# Designing a nanobody against phosphocarrier protein HPr

The target is the phosphocarrier protein HPr from Paenibacillus: MKKQFTIQNPFGLQPSPVRHITHMAKAYPLRVSLEIEGKRYDAKSLVQLLSAEAKFGDIVTVSAEEGAAAAEVVDAIGSLLTKVGPSGPAG

The starting nanobody, numbered sequentially along its chain, is: DVQLVESGGGLVQPGGSLRLSCAASESISSIDSIAWYRQGPGEQRELVAVIFDGGGTYYADSVKGRFTISRDNAKNMVYLLMSNLRPEDTAVYYCNRLGANPWGQGTQVTVSS

Here is the predicted structure of the unmutated complex.
Amino acid sequence: MKKQFTIQNPFGLQPSPVRHITHMAKAYPLRVSLEIEGKRYDAKSLVQLLSAEAKFGDIVTVSAEEGAAAAEVVDAIGSLLTKVGPSGPAG
Amino acid sequence: DVQLVESGGGLVQPGGSLRLSCAASESISSIDSIAWYRQGPGEQRELVAVIFDGGGTYYADSVKGRFTISRDNAKNMVYLLMSNLRPEDTAVYYCNRLGANPWGQGTQVTVSS
């Protein structure tokens, strides 16, 4: 299962969003990875994700090994990658 | 193991609101993430919302803007406020630690005229 997302957080993948991504990925027994500029990172590894230095506007391919929850985890991580912040304009 | 018990389900008309509760047997401040899932008739269970430690949230697209997950650490409670309910929201709702087993009994939500 693979889908592409563009980072919409103006601060990029800082430690807080990275922790949320790793928590989400670790909740699934599937292997989950991010690919950025041809390099692959383990979505369950805080250190690897921080080393990617992903920033606003980077295109990230989220992939999960095949399994019943593969689409769910890919979409959940994609949502975390594209989240702008805890509070946007009043809705 | 933390035990999580769902409550607050019921029958509600379309457009109505309902608040589900998830009571924890231990302090929830040590739990990384708590999730609400639902399973409709003949459907697979789906992730609805997550609340992380520190207060970050995730919502499935089908409920964004209508559902709000929250936590009250002092009361060891997690809530799912459901607004503008639709017939397709009819399901048994479950709370659990994200990714954990086994599941509780759940709480039935029925949206019908």
């Amino acid at each position: 299962m693979k889908k592409q997302f563009t980072i919409q957080n103006p601060f990029g993948l800082q430690p807080s969003p990275v922790r949320h991504i790793t928590h989400m990925a670790k909740a699934y027994p599937l292997r989950v990875s991010l690919e950025i500029e041809g390099k692959r990172y383990d979505a369950k590894s805080l250190v690897q994700l921080l080393s990617a230095e992903a920033k606003f506007g980077d295109i990230v391919t989220v992939s999960a090994e095949e399994g019943a929850a593969a689409a769910e985890v890919v979409d959940a991580i994609g949502s975390l990658l594209t989240k702008v912040g805890p509070s946007g304009p009043a809705g | 193991d933390v035990q999580l018990v769902e409550s607050g389900g019921g029958l509600v008309q379309p457009g109505g609101s309902l608040r589900l509760s998830c009571a924890a047997s231990e302090s929830i401040s040590s739990i990384d993430s708590i999730a609400w899932y639902r399973q409709g008739p003949g459907e697979q269970r789906e992730l609805v919302a997550v609340i992380f430690d520190g207060g970050g949230t995730y919502y499935a697209d089908s409920v964004k803007g209508r559902f709000t997950i929250s936590r009250d650490n002092a009361k060891n409670m997690v809530y799912l406020l459901m607004s503008n309910l639709r017939p397709e929201d009819t399901a048994v709702y479950y709370c659990n630690r994200l990714g954990a087993n086994p599941w509780g009994q759940g709480t039935q939500v029925t949206v019908s005229s």

The structures here are computed rather than measured, so every effect on binding is a prediction.

## Leu98Phe

What happens if the binder's CDR3 loop takes Leu98Phe, when the starting design has no reliable placement on the target? Predicted affinity falls. This candidate cannot be placed reliably either, so no contacts explain the result.

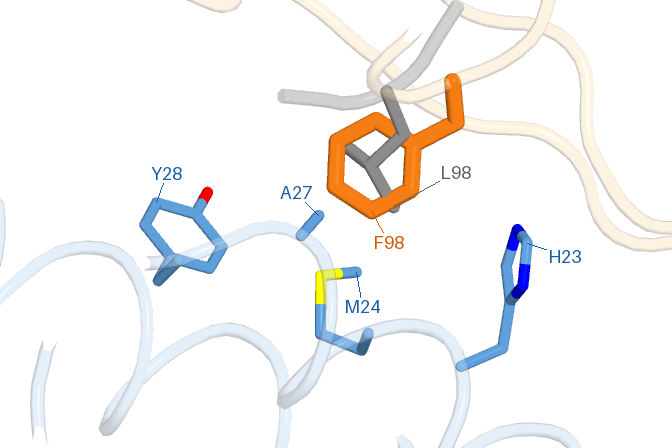
Leu98Phe, with the old side chain gray, the new one orange, and target residues His23, Met24, Ala27 and Tyr28 blue. Here and below, any dashes link polar atoms that lie close in one sampled model; only those that persist from model to model count as bonds in the text.

## Asp32Asn and Tyr58Trp

With no contacts yet to go on, what about Asp32Asn in CDR1 together with Tyr58Trp in CDR2? The pair comes out ahead in the prediction and becomes the best design so far.

Binder Trp58 lies against target Met24, Ala76, Ser79 and Leu80, with hydrogen bonds to Ser79 and the Ala76 backbone. Binder Asn32 has no consistent partner. The broad indole ring plausibly anchors the nanobody on this mostly nonpolar patch, though neither substitution is tested alone.

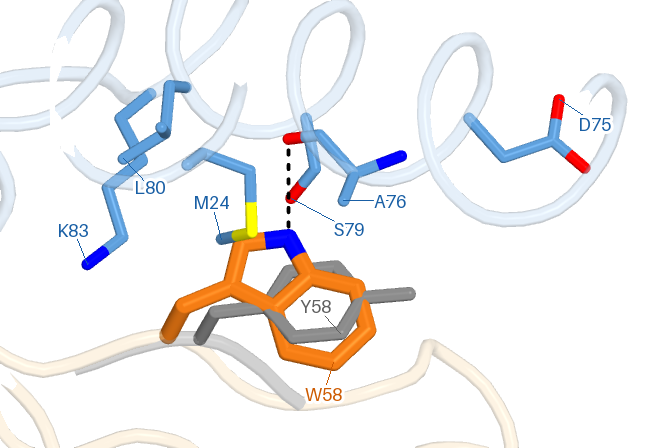
Tyr58Trp with target Met24, Asp75, Ala76, Ser79, Leu80 and Lys83.

## Phe52Tyr and Leu98Pro

Binder Phe52, in CDR2, rests against target His20, His23 and Met24, while binder Leu98 meets target Met24 and Ala27. How do Phe52Tyr and Leu98Pro fare together? The calculation strongly disfavors them, and the binding orientation becomes uncertain. An added hydroxyl or proline's backbone constraint could be responsible.

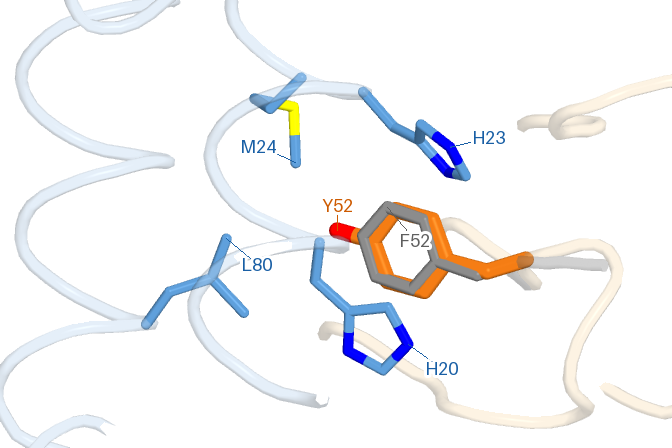
Phe52Tyr laid onto the earlier pose, with target His20, His23, Met24 and Leu80.

## Phe52Leu and Leu98Arg

Both of those binder residues touch target Met24, so what follows from Phe52Leu with Leu98Arg? Predicted affinity falls sharply, and no dependable complex emerges. Losing an aromatic face and bringing a charge to a nonpolar contact are both plausible costs, which this candidate cannot separate.

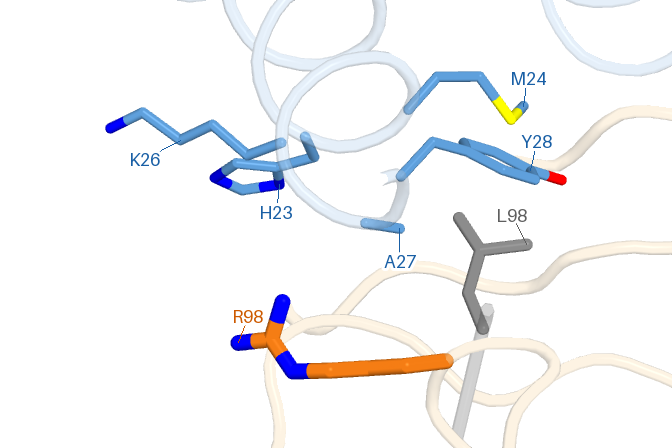
Leu98Arg overlaid on the earlier pose, with target His23, Met24, Lys26, Ala27 and Tyr28.

## Gly54Tyr

Gly54, in the binder's CDR2, makes no lasting contact with the target. What does Gly54Tyr do? It is expected to hurt, and the model no longer settles on a placement. Perhaps the ring fits poorly with the binder in its present orientation.

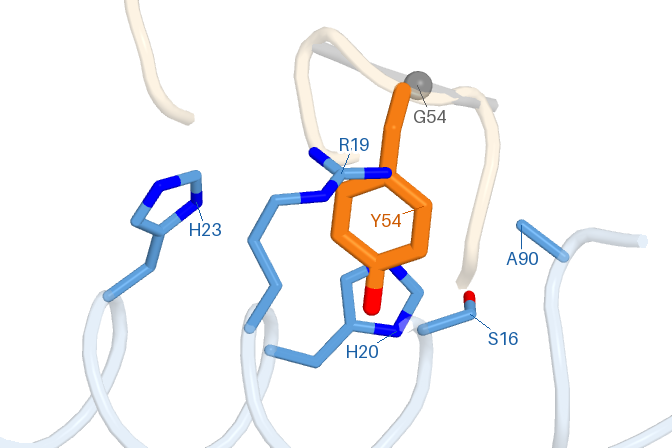
Gly54Tyr laid onto the earlier pose, with target Ser16, Arg19, His20, His23 and Ala90.

## Asp53Asn and Thr57Gln

In CDR2, binder Asp53 grazes target His23, and the backbone of binder Thr57 hydrogen-bonds to target Lys83. Do Asp53Asn and Thr57Gln help or hurt? They are predicted to be very damaging, leaving the interface undefined. Removing a charge or a branched side chain may alter the loop's shape, but the contacts do not identify a cause.

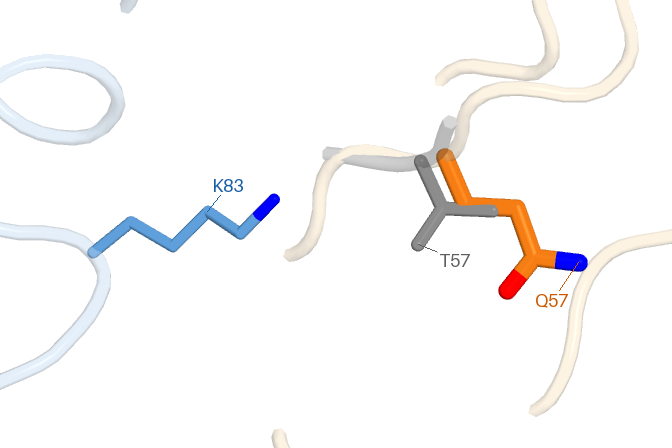
Thr57Gln with target Lys83.

## Gly99Val

Binder Gly99, in CDR3, just brushes target Ala27. How does Gly99Val compare? It comes out far behind in the prediction, without a trustworthy docking. Valine may crowd the loop or forbid a backbone bend that glycine allows.

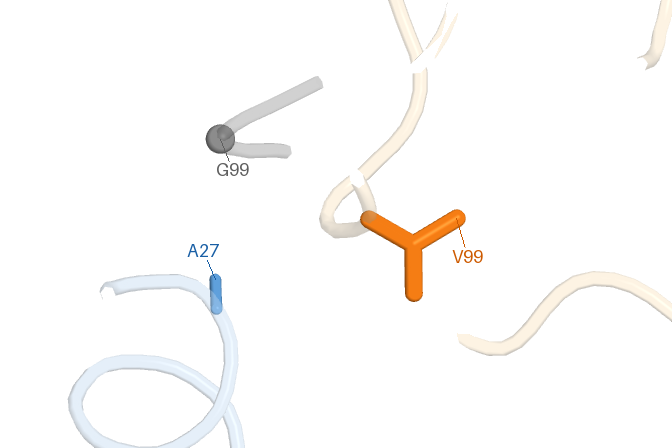
Gly99Val overlaid on the earlier pose, with target Ala27.

## Ser33Asn

What about Ser33Asn in CDR1, where the binder's serine lightly touches target His23? Predicted affinity falls, and the binder's position becomes unclear. There may be too little room for the larger amide.

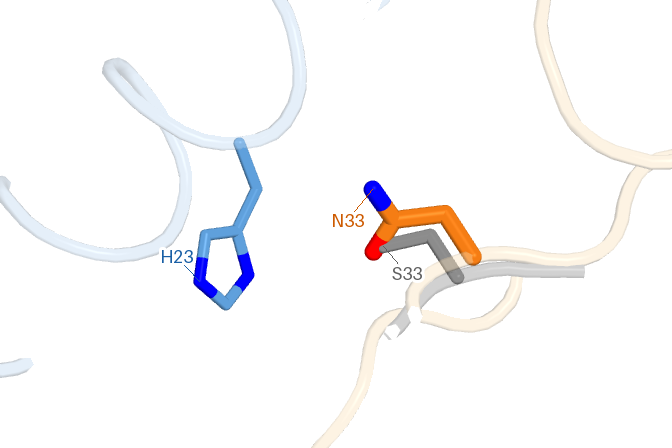
Ser33Asn with target His23.

## Leu98Phe alongside Asn32 and Trp58

In the best design so far, binder Leu98 sits against target Met24 and Ala27. What does Leu98Phe do in this setting? It is strongly disfavored by the calculation. No reliable arrangement remains, possibly because a rigid, wide ring cannot fit where leucine does.

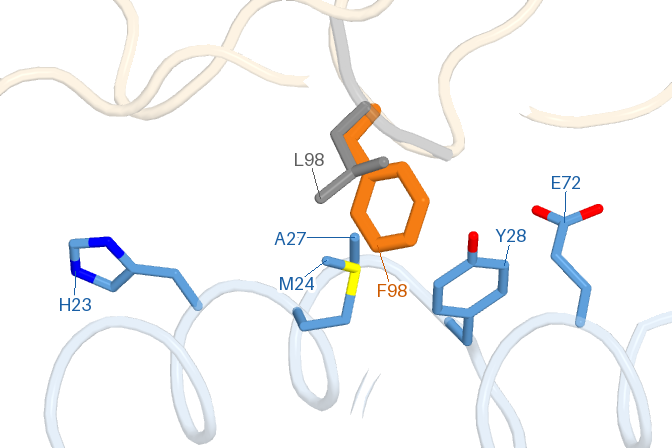
Leu98Phe laid onto the earlier pose, with target His23, Met24, Ala27, Tyr28 and Glu72.

## Leu98Met

How would a flexible side chain, through Leu98Met, serve the same contact with target Met24 and Ala27? This candidate comes out behind in the prediction, with its placement unresolved. Methionine is also nonpolar, which suggests that shape matters here as well as hydrophobicity.

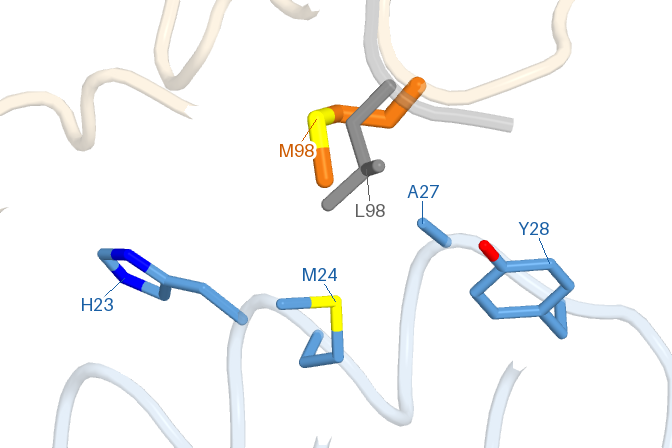
Leu98Met overlaid on the earlier pose, with target His23, Met24, Ala27 and Tyr28.

## Gly56Leu and Leu98Phe

Binder Gly56, in CDR2, skims target His20, and binder Leu98 still meets target Met24 and Ala27. What if Gly56Leu accompanies Leu98Phe? Predicted affinity drops steeply, and the model finds no convincing complex. Leu98Phe alone is similarly costly, so little can be inferred about position 56.

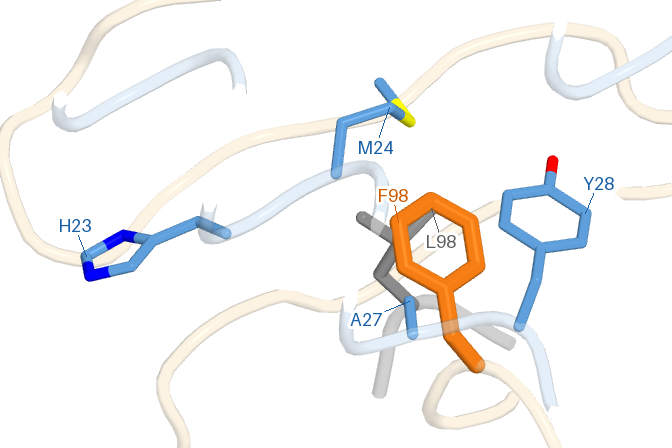
Leu98Phe with target His23, Met24, Ala27 and Tyr28.

## Gly54Tyr and Leu98Pro

Binder Gly54 lacks a regular partner, whereas binder Leu98 contacts target Met24 and Ala27. What comes of combining Gly54Tyr with Leu98Pro? Predicted affinity rises greatly, and both substitutions enter the best design so far.

The nanobody shifts on the target. Its Tyr54 lies against target Arg19 and His23, and its Pro98 against target Ala27 and Tyr28. Binder Ser33 now presses on target Ala27, while binder Trp58 gives up its packing against target Ser79.

Gly54Tyr is disfavored alone, and so is Leu98Pro when paired with Phe52Tyr. One reading is that proline, whose compact ring often sits well against aromatic side chains, encourages an orientation that makes room for Tyr54. Leu98Pro is never tested alone, so the credit belongs to the pair.

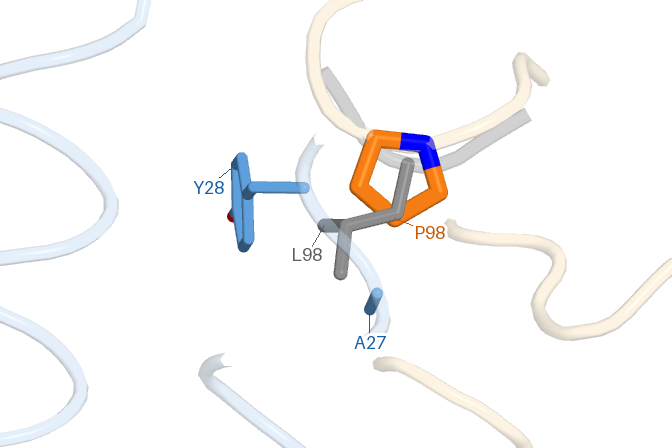
Leu98Pro, with the old binder laid onto the new pose, beside target Ala27 and Tyr28.

## Ser33Ala

With binder Ser33 resting on target Ala27, what is the effect of removing its hydroxyl through Ser33Ala? The substitution is predicted to be advantageous and is carried forward. Ala33 only grazes target Ala27, so added contact does not explain the gain. A likelier reason is that a polar group no longer has to shed water beside a methyl group.

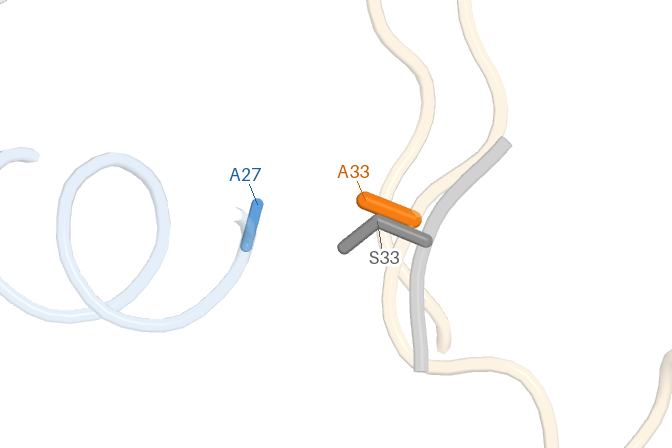
Ser33Ala with target Ala27.

## Phe52Trp

Binder Phe52 now covers target His23 and Met24. What does the larger ring of Phe52Trp bring? It brings a large fall in predicted affinity. Trp52 keeps both contacts and adds a hydrogen bond to the target's His23 backbone, but binder Thr57 loses its backbone hydrogen bond to target His20. The extra bulk may displace the loop, costing more than the new bond repays.

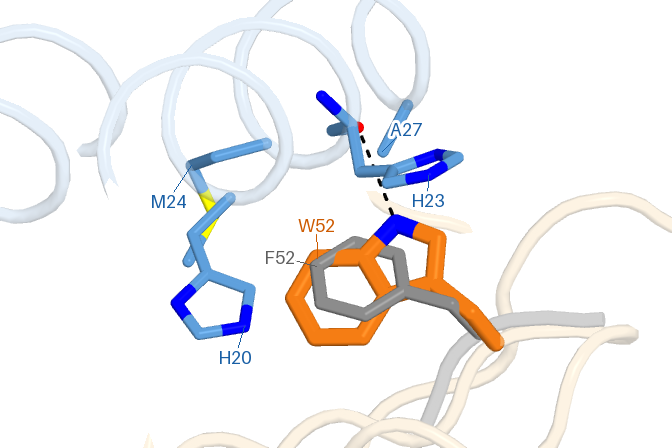
Phe52Trp with target His20, His23, Met24 and Ala27.

## Phe52Met

And if Phe52Met replaces the ring lying on target His23 and Met24 with a flexible chain? The candidate is expected to hurt badly, and its orientation is indeterminate. Taken with the other substitutions here, this suggests a site suited to phenylalanine's particular size and flat face.

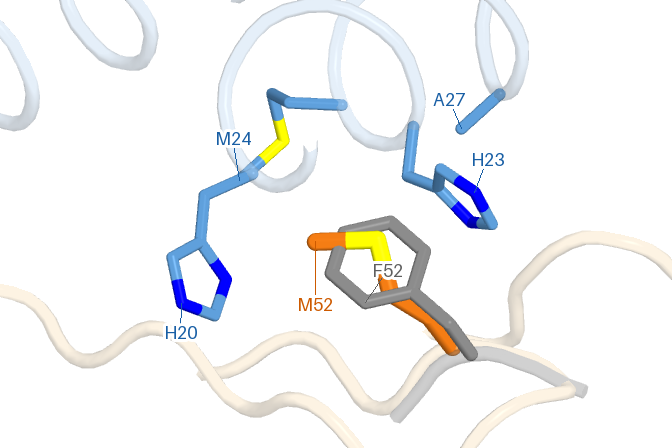
Phe52Met with target His20, His23, Met24 and Ala27.

## Tyr54His and Gly99Ser

Binder Tyr54 leans on target His23, while binder Gly99 makes glancing contact with target Tyr28, Pro29 and Ala69. Where do Tyr54His and Gly99Ser leave the design? They leave it far behind in the prediction, with no clear binding mode. The smaller, more polar ring may pack less well, or CDR3 may need glycine's freedom.

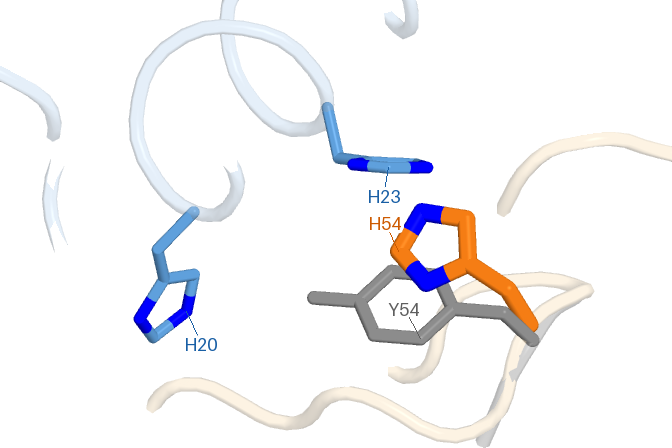
Tyr54His laid onto the earlier pose, with target His20 and His23.

## Thr57Tyr

Binder Thr57 reaches target His20 through a backbone hydrogen bond. What does Thr57Tyr change? It is predicted to be tolerated, with about the same affinity, and the best design so far keeps threonine. Tyr57 lies against target Pro89 and binder Val50 gains contact with target Met24, but the hydrogen bond disappears. These gains and losses may roughly cancel.

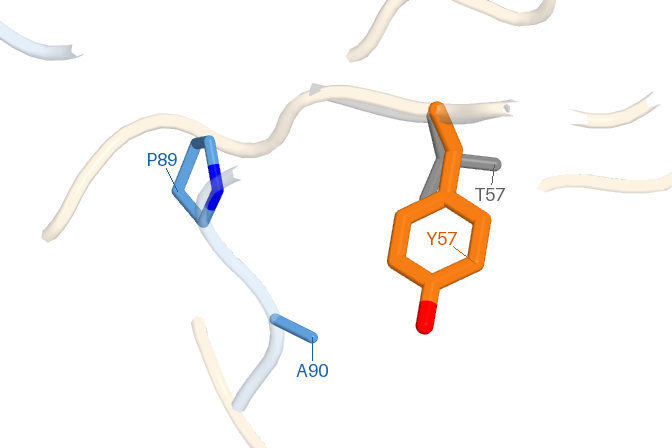
Thr57Tyr with target Pro89 and Ala90.

## Tyr54His and Trp58Leu

Binder Tyr54 contacts target His23, and binder Trp58 spans target Met24, Ala76 and Leu80 while hydrogen-bonding to Ser79. How do Tyr54His and Trp58Leu fare? The calculation heavily disfavors them and yields no credible placement. Leucine lacks both the indole's breadth and its hydrogen-bond donor, a plausible cost, although Tyr54His may contribute too.

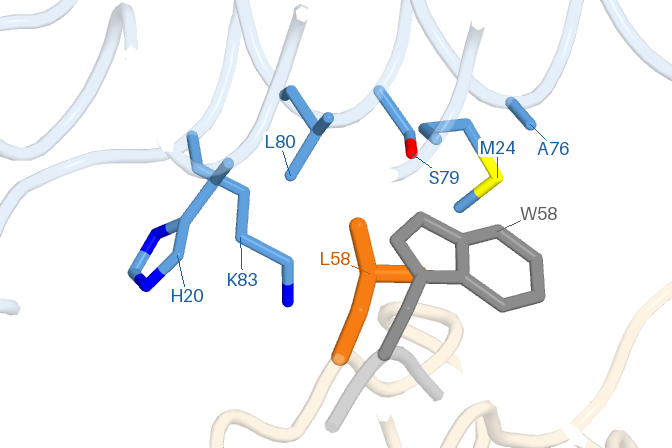
Trp58Leu with target His20, Met24, Ala76, Ser79, Leu80 and Lys83.

## What this target wants from a binder

The best design overall carries Asp32Asn, Ser33Ala, Gly54Tyr, Tyr58Trp and Leu98Pro: DVQLVESGGGLVQPGGSLRLSCAASESISSINAIAWYRQGPGEQRELVAVIFDYGGTWYADSVKGRFTISRDNAKNMVYLLMSNLRPEDTAVYYCNRPGANPWGQGTQVTVSS

Its predicted affinity is far above that of the start, and its interface is modelled with confidence.

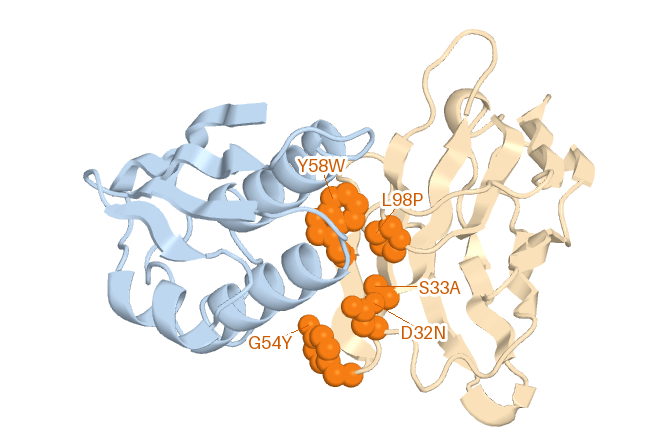
The whole final complex, with the target pale blue, the binder pale orange, and side chains that differ from the start as orange spheres.

The predictions favor an aromatic CDR2 laid across the target's helices. Binder position 58 suits tryptophan, which covers target Met24, Ala76 and Leu80 and hydrogen-bonds to Ser79. Position 52 suits phenylalanine against target His23 and Met24. Tyrosine at 54, also on target His23, is favored in company with proline at 98, which meets target Ala27 and Tyr28. Small residues are preferred nearby, namely alanine at 33 and glycine at 99.

Polar contacts surround this modelled core. Binder Asn32 hydrogen-bonds to the backbone of target Lys26, and the binder's Thr57 backbone to target His20. In the nanobody framework, Tyr37 and Leu47 rest against target Glu72, with Tyr37 adding a hydrogen bond. Binder Lys64 sits near target Lys83, a possible repulsion that no candidate tests.

The predictions argue against enlarging or removing the ring at binder position 52, putting phenylalanine or methionine at 98, and adding bulk at 33 or 99. They also favor judging substitutions in context, since a residue that is disfavored alone can belong to a much better combination when the binder shifts.